The starting design is a 70-residue minibinder whose two helices and C-terminal tail sit against a helix and neighbouring loops of the target, a phosphate ABC transporter substrate-binding protein from a Gammaproteobacteria bacterium.

Target sequence: MFTASAKLLVAALLTAGCALARAADLYVICNAHVSLSPADVRDLFLGEKQFAGAVKLVPVDNGAAQTMFLGKVLQMNLAKYSTTWTKKSFRDGLNPPLVADSDAEALAMVKRTPGACSYVTTLAGVDVVVVSKQ

Starting binder: DPNVEELMQMLDHFEMLQRSFAENWRSMSEAQVMDDIQQFLDMTEIIEQFIEWIREARRTGRHGRRPRRQ

Here is the predicted structure of the unmutated complex.
Amino acid sequence: MFTASAKLLVAALLTAGCALARAADLYVICNAHVSLSPADVRDLFLGEKQFAGAVKLVPVDNGAAQTMFLGKVLQMNLAKYSTTWTKKSFRDGLNPPLVADSDAEALAMVKRTPGACSYVTTLAGVDVVVVSKQ
Amino acid sequence: DPNVEELMQMLDHFEMLQRSFAENWRSMSEAQVMDDIQQFLDMTEIIEQFIEWIREARRTGRHGRRPRRQ
Repeated sequence: MFTASAKLLVAALLTAGCALARAADLYVICNAHVSLSPADVRDLFLGEKQFAGAVKLVPVDNGAAQTMFLGKVLQMNLAKYSTTWTKKSFRDGLNPPLVADSDAEALAMVKRTPGACSYVTTLAGVDVVVVSKQ
Repeated sequence: DPNVEELMQMLDHFEMLQRSFAENWRSMSEAQVMDDIQQFLDMTEIIEQFIEWIREARRTGRHGRRPRRQ
């Protein structure tokens, strides 16, 4: 059996790691029935991917974290993002993502909406799939 | 008219983007500034096309929301 000191060290490292990750993280999350790779997140939020298998995807923006998501995940600013969706809406008839007002609302929308994906800075609870951590 | 409401929402959003640009352009690289200007030009073109669609729809008596492909 491993020593009691080693068990305490492992527990402390896991706790400290969780605390550090909380300070800087952005989580891409999806409804429980969505199978989406981290590489597909860009295409989803730019309107290039509408399905994962048989599931119709529903991208949901989160106004509380949008600037961080656009920068970290899409490498674009709001002007380019908004223009992209205006083009998609006008030319292709796609609806732009609805915009949640908070992490809590984004999480709730993802939980209750089949095919939904969003992003949050604080992840609490269960029943969503975490696609990536940035 | 739901199409006019959609146009007004586009215009309101575009105004907010322009305001943000006016506030932040000094902290942006020249390339970022030129890219944003190109995005605004593209947005203007789309808005003009939608205005013309609305005017034509009213002249021909069409009503209801502009058709979507999806």

All structures and binding outcomes here are computational predictions, not measurements.

Any residue numbered above 70 belongs to the target. The binder's second helix supplies much of the interface: D36 hydrogen-bonds to N77, Q39 lies against K80 and T83, D42 forms a salt bridge with K87, and M43 covers T83 and T86. Binder I46, Q49 and F50 gather around target F90, joined by R66 from the tail. Further along the tail, R68 hydrogen-bonds to S89, R69 engages D92 and the R91 backbone, and Q70 touches G93. On the first helix, H13 meets target S82 and L17 meets A79. Each round modifies the parent sequence, meaning the best design so far.

Round 1 makes E6L, which is expected to reduce affinity. Binder E6, on the first helix, only grazes target S89, and with leucine there the binder cannot be placed reliably. So faint a contact does not explain the loss. The parent sequence stays.

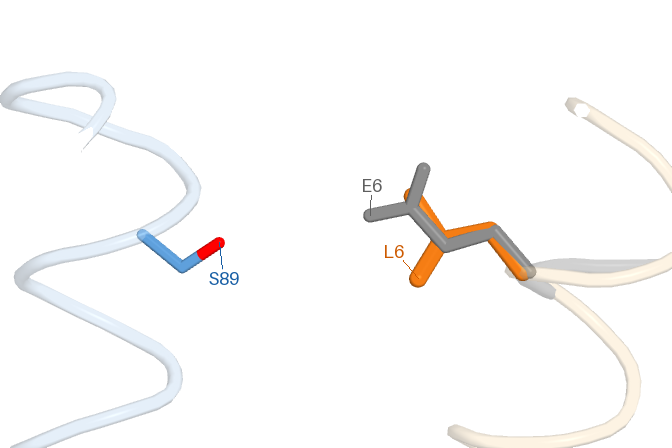
E6L near target S89, overlaid on the parent's pose, with the old side chain gray, the new one orange and target residues blue. Here and below, any dashes link polar atoms that lie close in one sampled model; the description keeps to bonds found in a majority of the models.

In round 2, F50E+R55P is expected to be a weaker binder. Binder F50 rests against target F90, R55 has no lasting contact, and the variant has no dependable binding geometry. A charge beside the aromatic ring or a proline within the second helix could be responsible, and neither is kept.

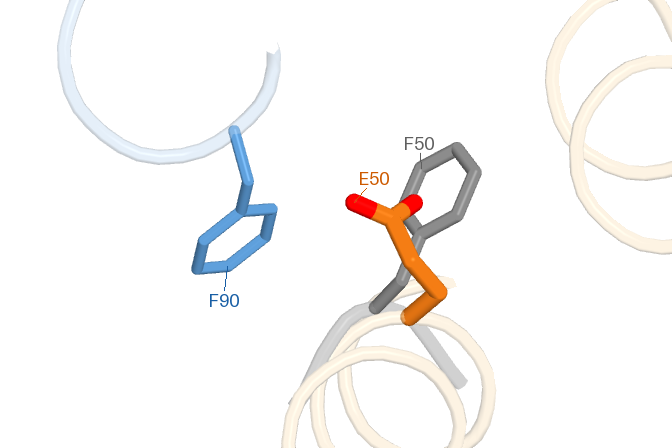
F50E beside target F90, with the variant overlaid on the parent's pose.

Round 3 tries F50I+Q70E, which is expected to leave affinity about the same and is not adopted. Isoleucine still lies against target F90, suggesting that position 50 need not be aromatic, while E70 lets go of G93. Other contacts are traded: binder D36 gains a salt bridge to K80, for example, and R68 loses its hydrogen bond to S89.

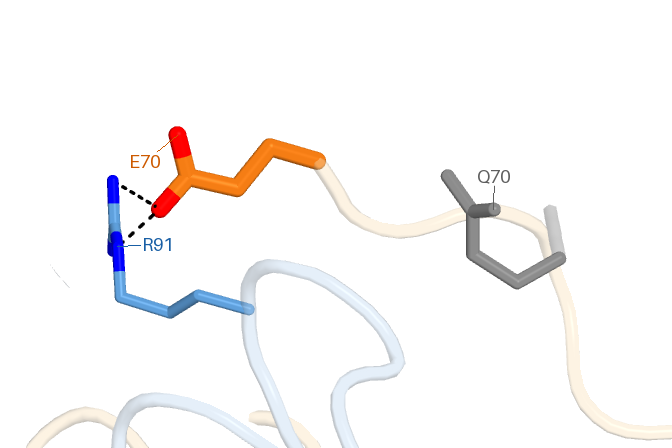
Q70E near target R91, with the parent overlaid on the variant's pose.

Round 4 introduces Q49P, and the result is expected to be a weaker binder. The glutamine lies against target F90, whereas the proline variant has no trustworthy placement. Proline lacks the backbone NH needed for helical hydrogen bonding, so it probably distorts this part of the second helix.

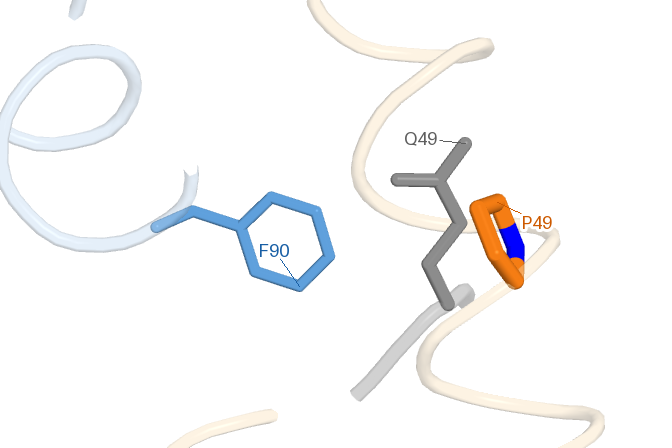
Q49P beside target F90.

Round 5 combines R66V+R68W in the tail and is expected to reduce affinity. The arginines provide a contact with target F90 and a hydrogen bond to S89, and without them the binder's position is uncertain. Hydrophobic replacements may suit this loop poorly, though their effects cannot be separated.

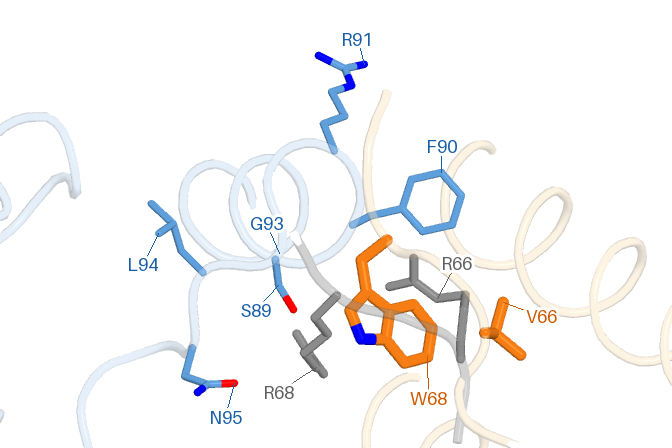
R66V+R68W overlaid on the parent's pose, near target S89, F90, R91 and G93.

In round 6, Q49A is expected to enhance affinity greatly. Alanine keeps the contact with target F90 while the binder shifts, bringing D36 into a salt bridge with K80 and taking L17 off A79. A small, helix-favoring side chain plausibly accommodates the ring better than glutamine does, without proline's cost to the backbone. This variant becomes the parent sequence.

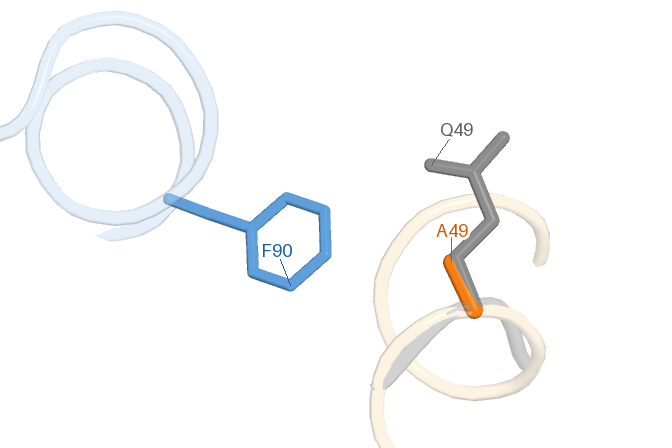
Q49A beside target F90, with the earlier binder overlaid on the variant's pose.

Round 7 gives D36M+D42Q, expected to be a much weaker binder. In the parent sequence, D36 pairs with target K80, and D42 with K87 and R91. Neutral replacements cannot form these salt bridges, and no reliable complex emerges. This suggests that the basic patch needs acidic partners, without showing which aspartate matters more.

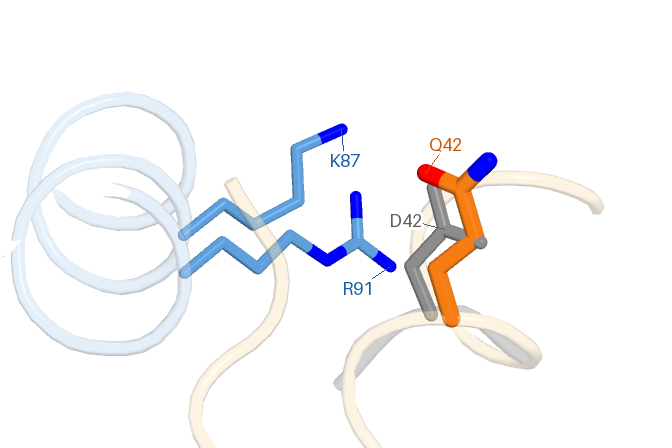
D42Q near target K87 and R91, overlaid on the parent's pose.

F40Y, in round 8, is expected to reduce affinity. Neither ring makes a persistent target contact from this second-helix position, yet the binder shifts. The added hydroxyl may disturb the binder's own packing, but the contacts offer no direct explanation.

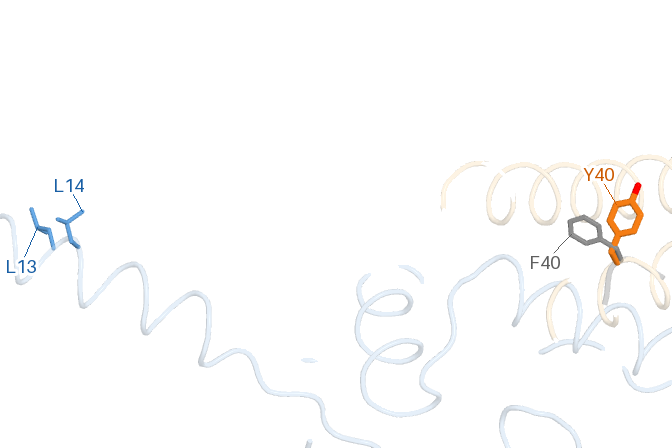
Binder F40Y with target L13 and L14.

Round 9 tests R66M, which is expected to make a weaker binder. Arginine both leans on target F90 and hydrogen-bonds to its backbone, whereas methionine keeps only the packing. Losing that bond may be the cost here, despite a new backbone hydrogen bond between binder R69 and G93.

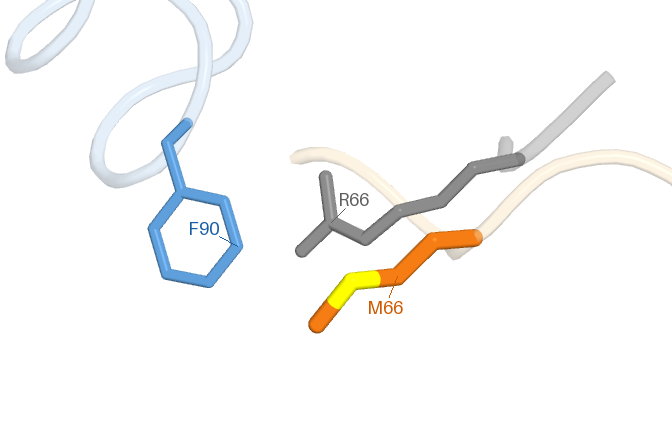
R66M beside target F90.

In round 10, E23K+R26E is expected to reduce affinity sharply. Neither first-helix position holds a target contact before or after, although the binder moves. Reversing these charges could alter helix stability or longer-range electrostatics, but the contacts leave the result unexplained. The parent sequence still carries only Q49A.

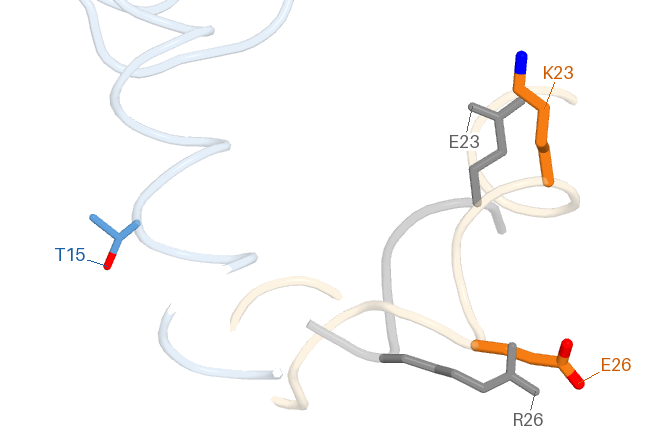
Binder E23K+R26E with target T15.

Round 11 brings Q39D+F50Q, expected to be a much stronger binder. Binder Q39 touches target T83 and hydrogen-bonds to K87; aspartate stays against T83 and forms salt bridges with both K80 and K87. Meanwhile Q50 only brushes F90, where phenylalanine sat against it. An acid between the lysines is an appealing explanation, but neither substitution is tested alone. Both enter the parent sequence.

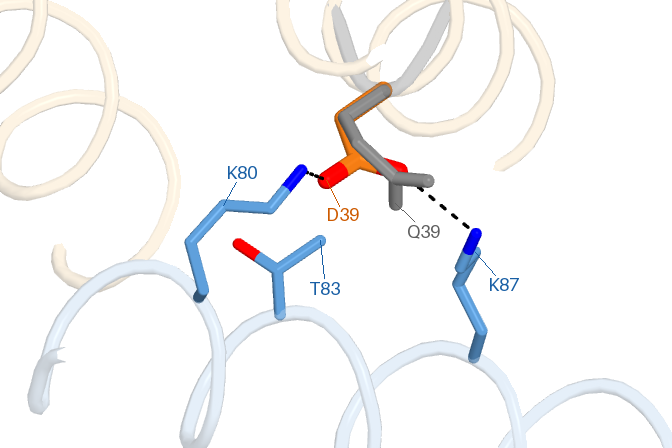
Q39D among target K80, T83 and K87.

With I46E, round 12 is expected to reduce affinity greatly. Binder I46 nestles against target K87 and F90, and the glutamate variant finds no convincing placement. Although a lysine is close, this spot apparently needs nonpolar surface to meet the ring and the lysine's hydrocarbon stem. Burying a carboxylate there would be costly.

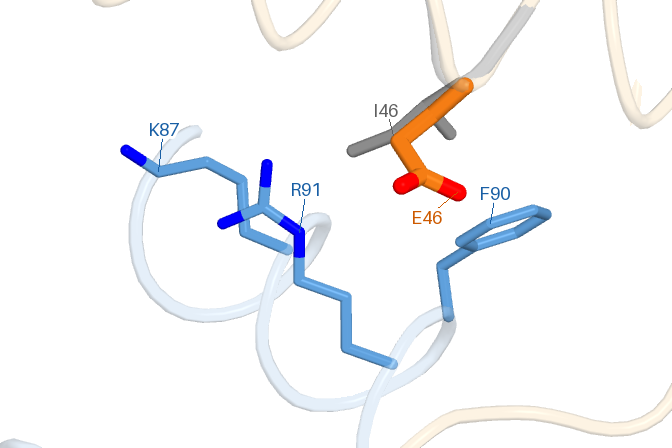
I46E near target K87, F90 and R91, overlaid on the parent's pose.

Round 13 makes N24R+D42G, which is expected to be a much weaker binder. Binder position 24 skims target N77 with either side chain, but glycine at 42 gives up the salt bridges to K87 and R91 and may loosen the helix. The D36 bridge to K80 also disappears, and first-helix contacts rearrange. Together with round 7, this points to D42, though neither round isolates it.

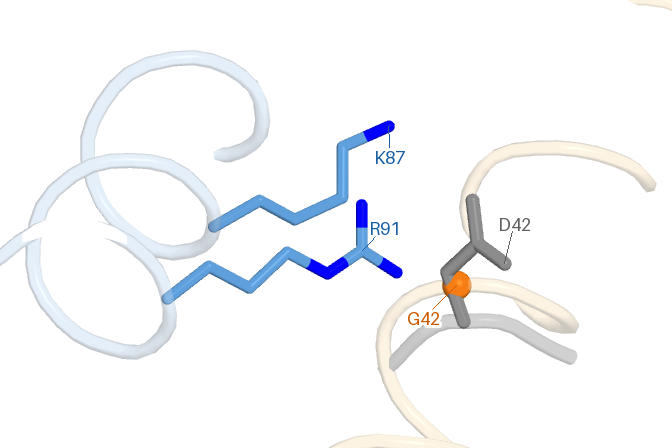
D42G near target K87 and R91.

In round 14, S20D is expected to reduce affinity. Binder S20 hydrogen-bonds to target N77, and aspartate finds no steady partner. Nearby M16 leaves L78 and A79, while H13 trades its hydrogen bond from T86 to T83. An extra acid evidently does not help everywhere, and this edge seems to suit a small, neutral hydroxyl.

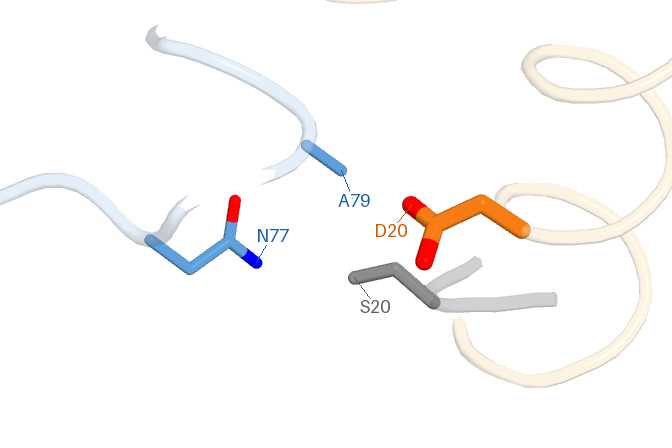
S20D near target N77 and A79.

Round 15 pairs H13V+T60Q and is expected to enhance affinity. Binder H13 touches target S82 and hydrogen-bonds to T86; valine gives up that bond and fits against S82 and T83. Position 60 has no lasting target contact in either form. Compact nonpolar packing at 13 is the likelier cause, but an indirect effect of Q60 remains possible. Both are carried forward.

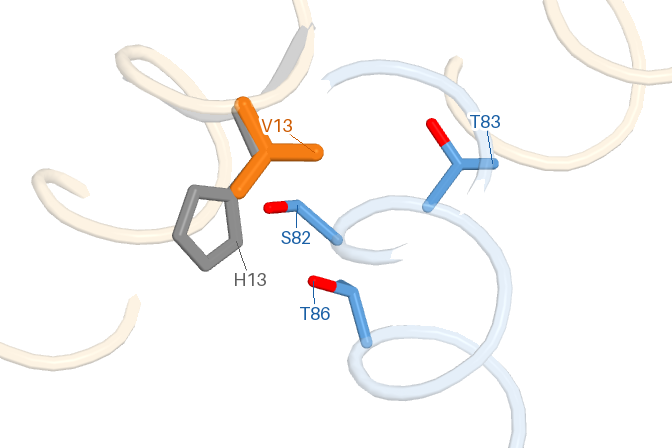
H13V among target S82, T83 and T86.

D39N+R66M, in round 16, is expected to leave affinity essentially unchanged. Binder N39 keeps the T83 contact but replaces the lysine salt bridges with a hydrogen bond to K87. M66 stays against F90, and R68 joins it. Unlike in round 9, the parent's R66 has no backbone hydrogen bond to lose, which may explain the tolerance. The result also cautions against crediting round 11 to charge alone. The parent sequence is retained.

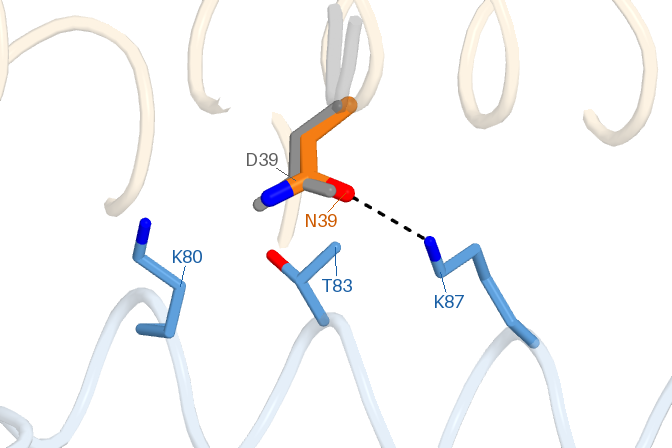
D39N among target K80, T83 and K87.

Round 17 tries Q32E, expected to be a comparable binder. Neither side chain engages the target steadily from this part of the second helix, so the new charge presumably lacks a partner. It is not kept.

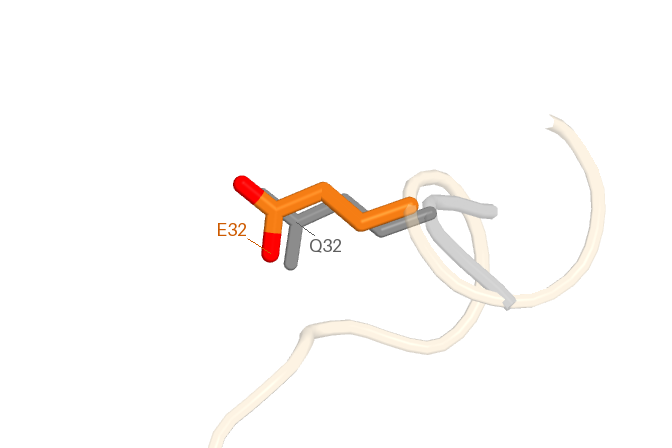
Binder Q32E, with no target residue close enough to draw.

In round 18, M8L+F40I is expected to have little effect on affinity and is not adopted. Neither binder position has a persistent target contact before or after. Both remain hydrophobic, which may be why isoleucine is tolerated at 40 where the more polar tyrosine is not.

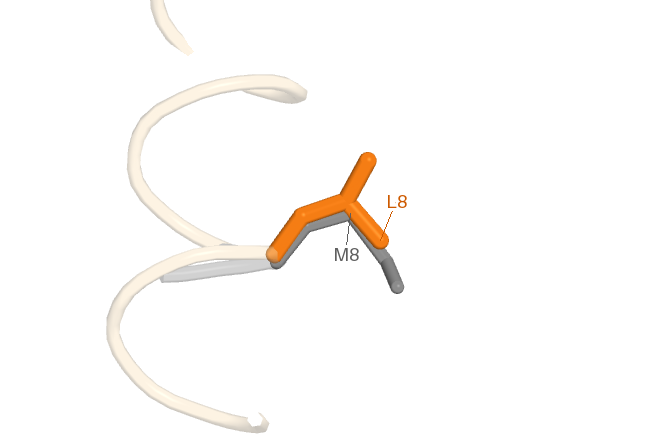
Binder M8L, with no target residue near enough to show.

The best design overall comes from round 15 and carries H13V+Q39D+Q49A+F50Q+T60Q. It is expected to be a much stronger binder than the start, and its interface is predicted with confidence.

Final binder: DPNVEELMQMLDVFEMLQRSFAENWRSMSEAQVMDDIQDFLDMTEIIEAQIEWIREARRQGRHGRRPRRQ

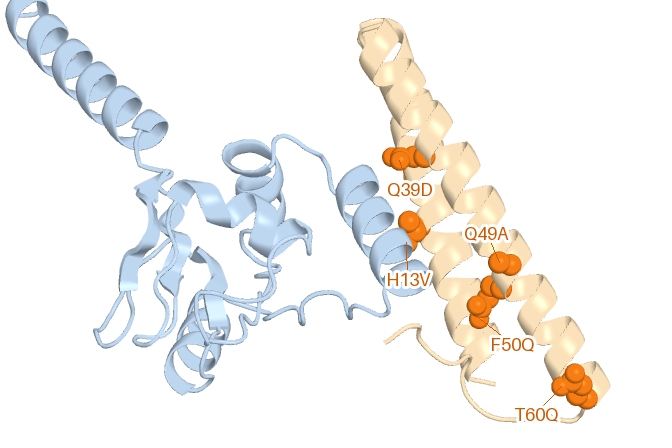
The final complex, with the target pale blue, the binder pale orange and side chains that differ from the start as orange spheres.

Against this target, the predictions favor a helix that offers acids to K80, K87 and R91 and nonpolar surface to T83, T86 and F90. Binder D35, D36, D39 and D42 supply the acids, with the best evidence for D42, while asparagine appears tolerable at 39. M43, I46 and a small A49 supply the packing, and position 50 need not be aromatic. On the first helix, the favored design has hydrophobic M10, V13 and M16, with S20 hydrogen-bonding to N77. In the tail, R66, R68 and R69 hold target S89 through R91. The predictions argue against proline in the second helix, acids at 46 or 20, tyrosine at 40, removing the charge at 42, replacing R66 and R68 together with hydrophobic residues, and jointly reversing the charges at 23 and 26.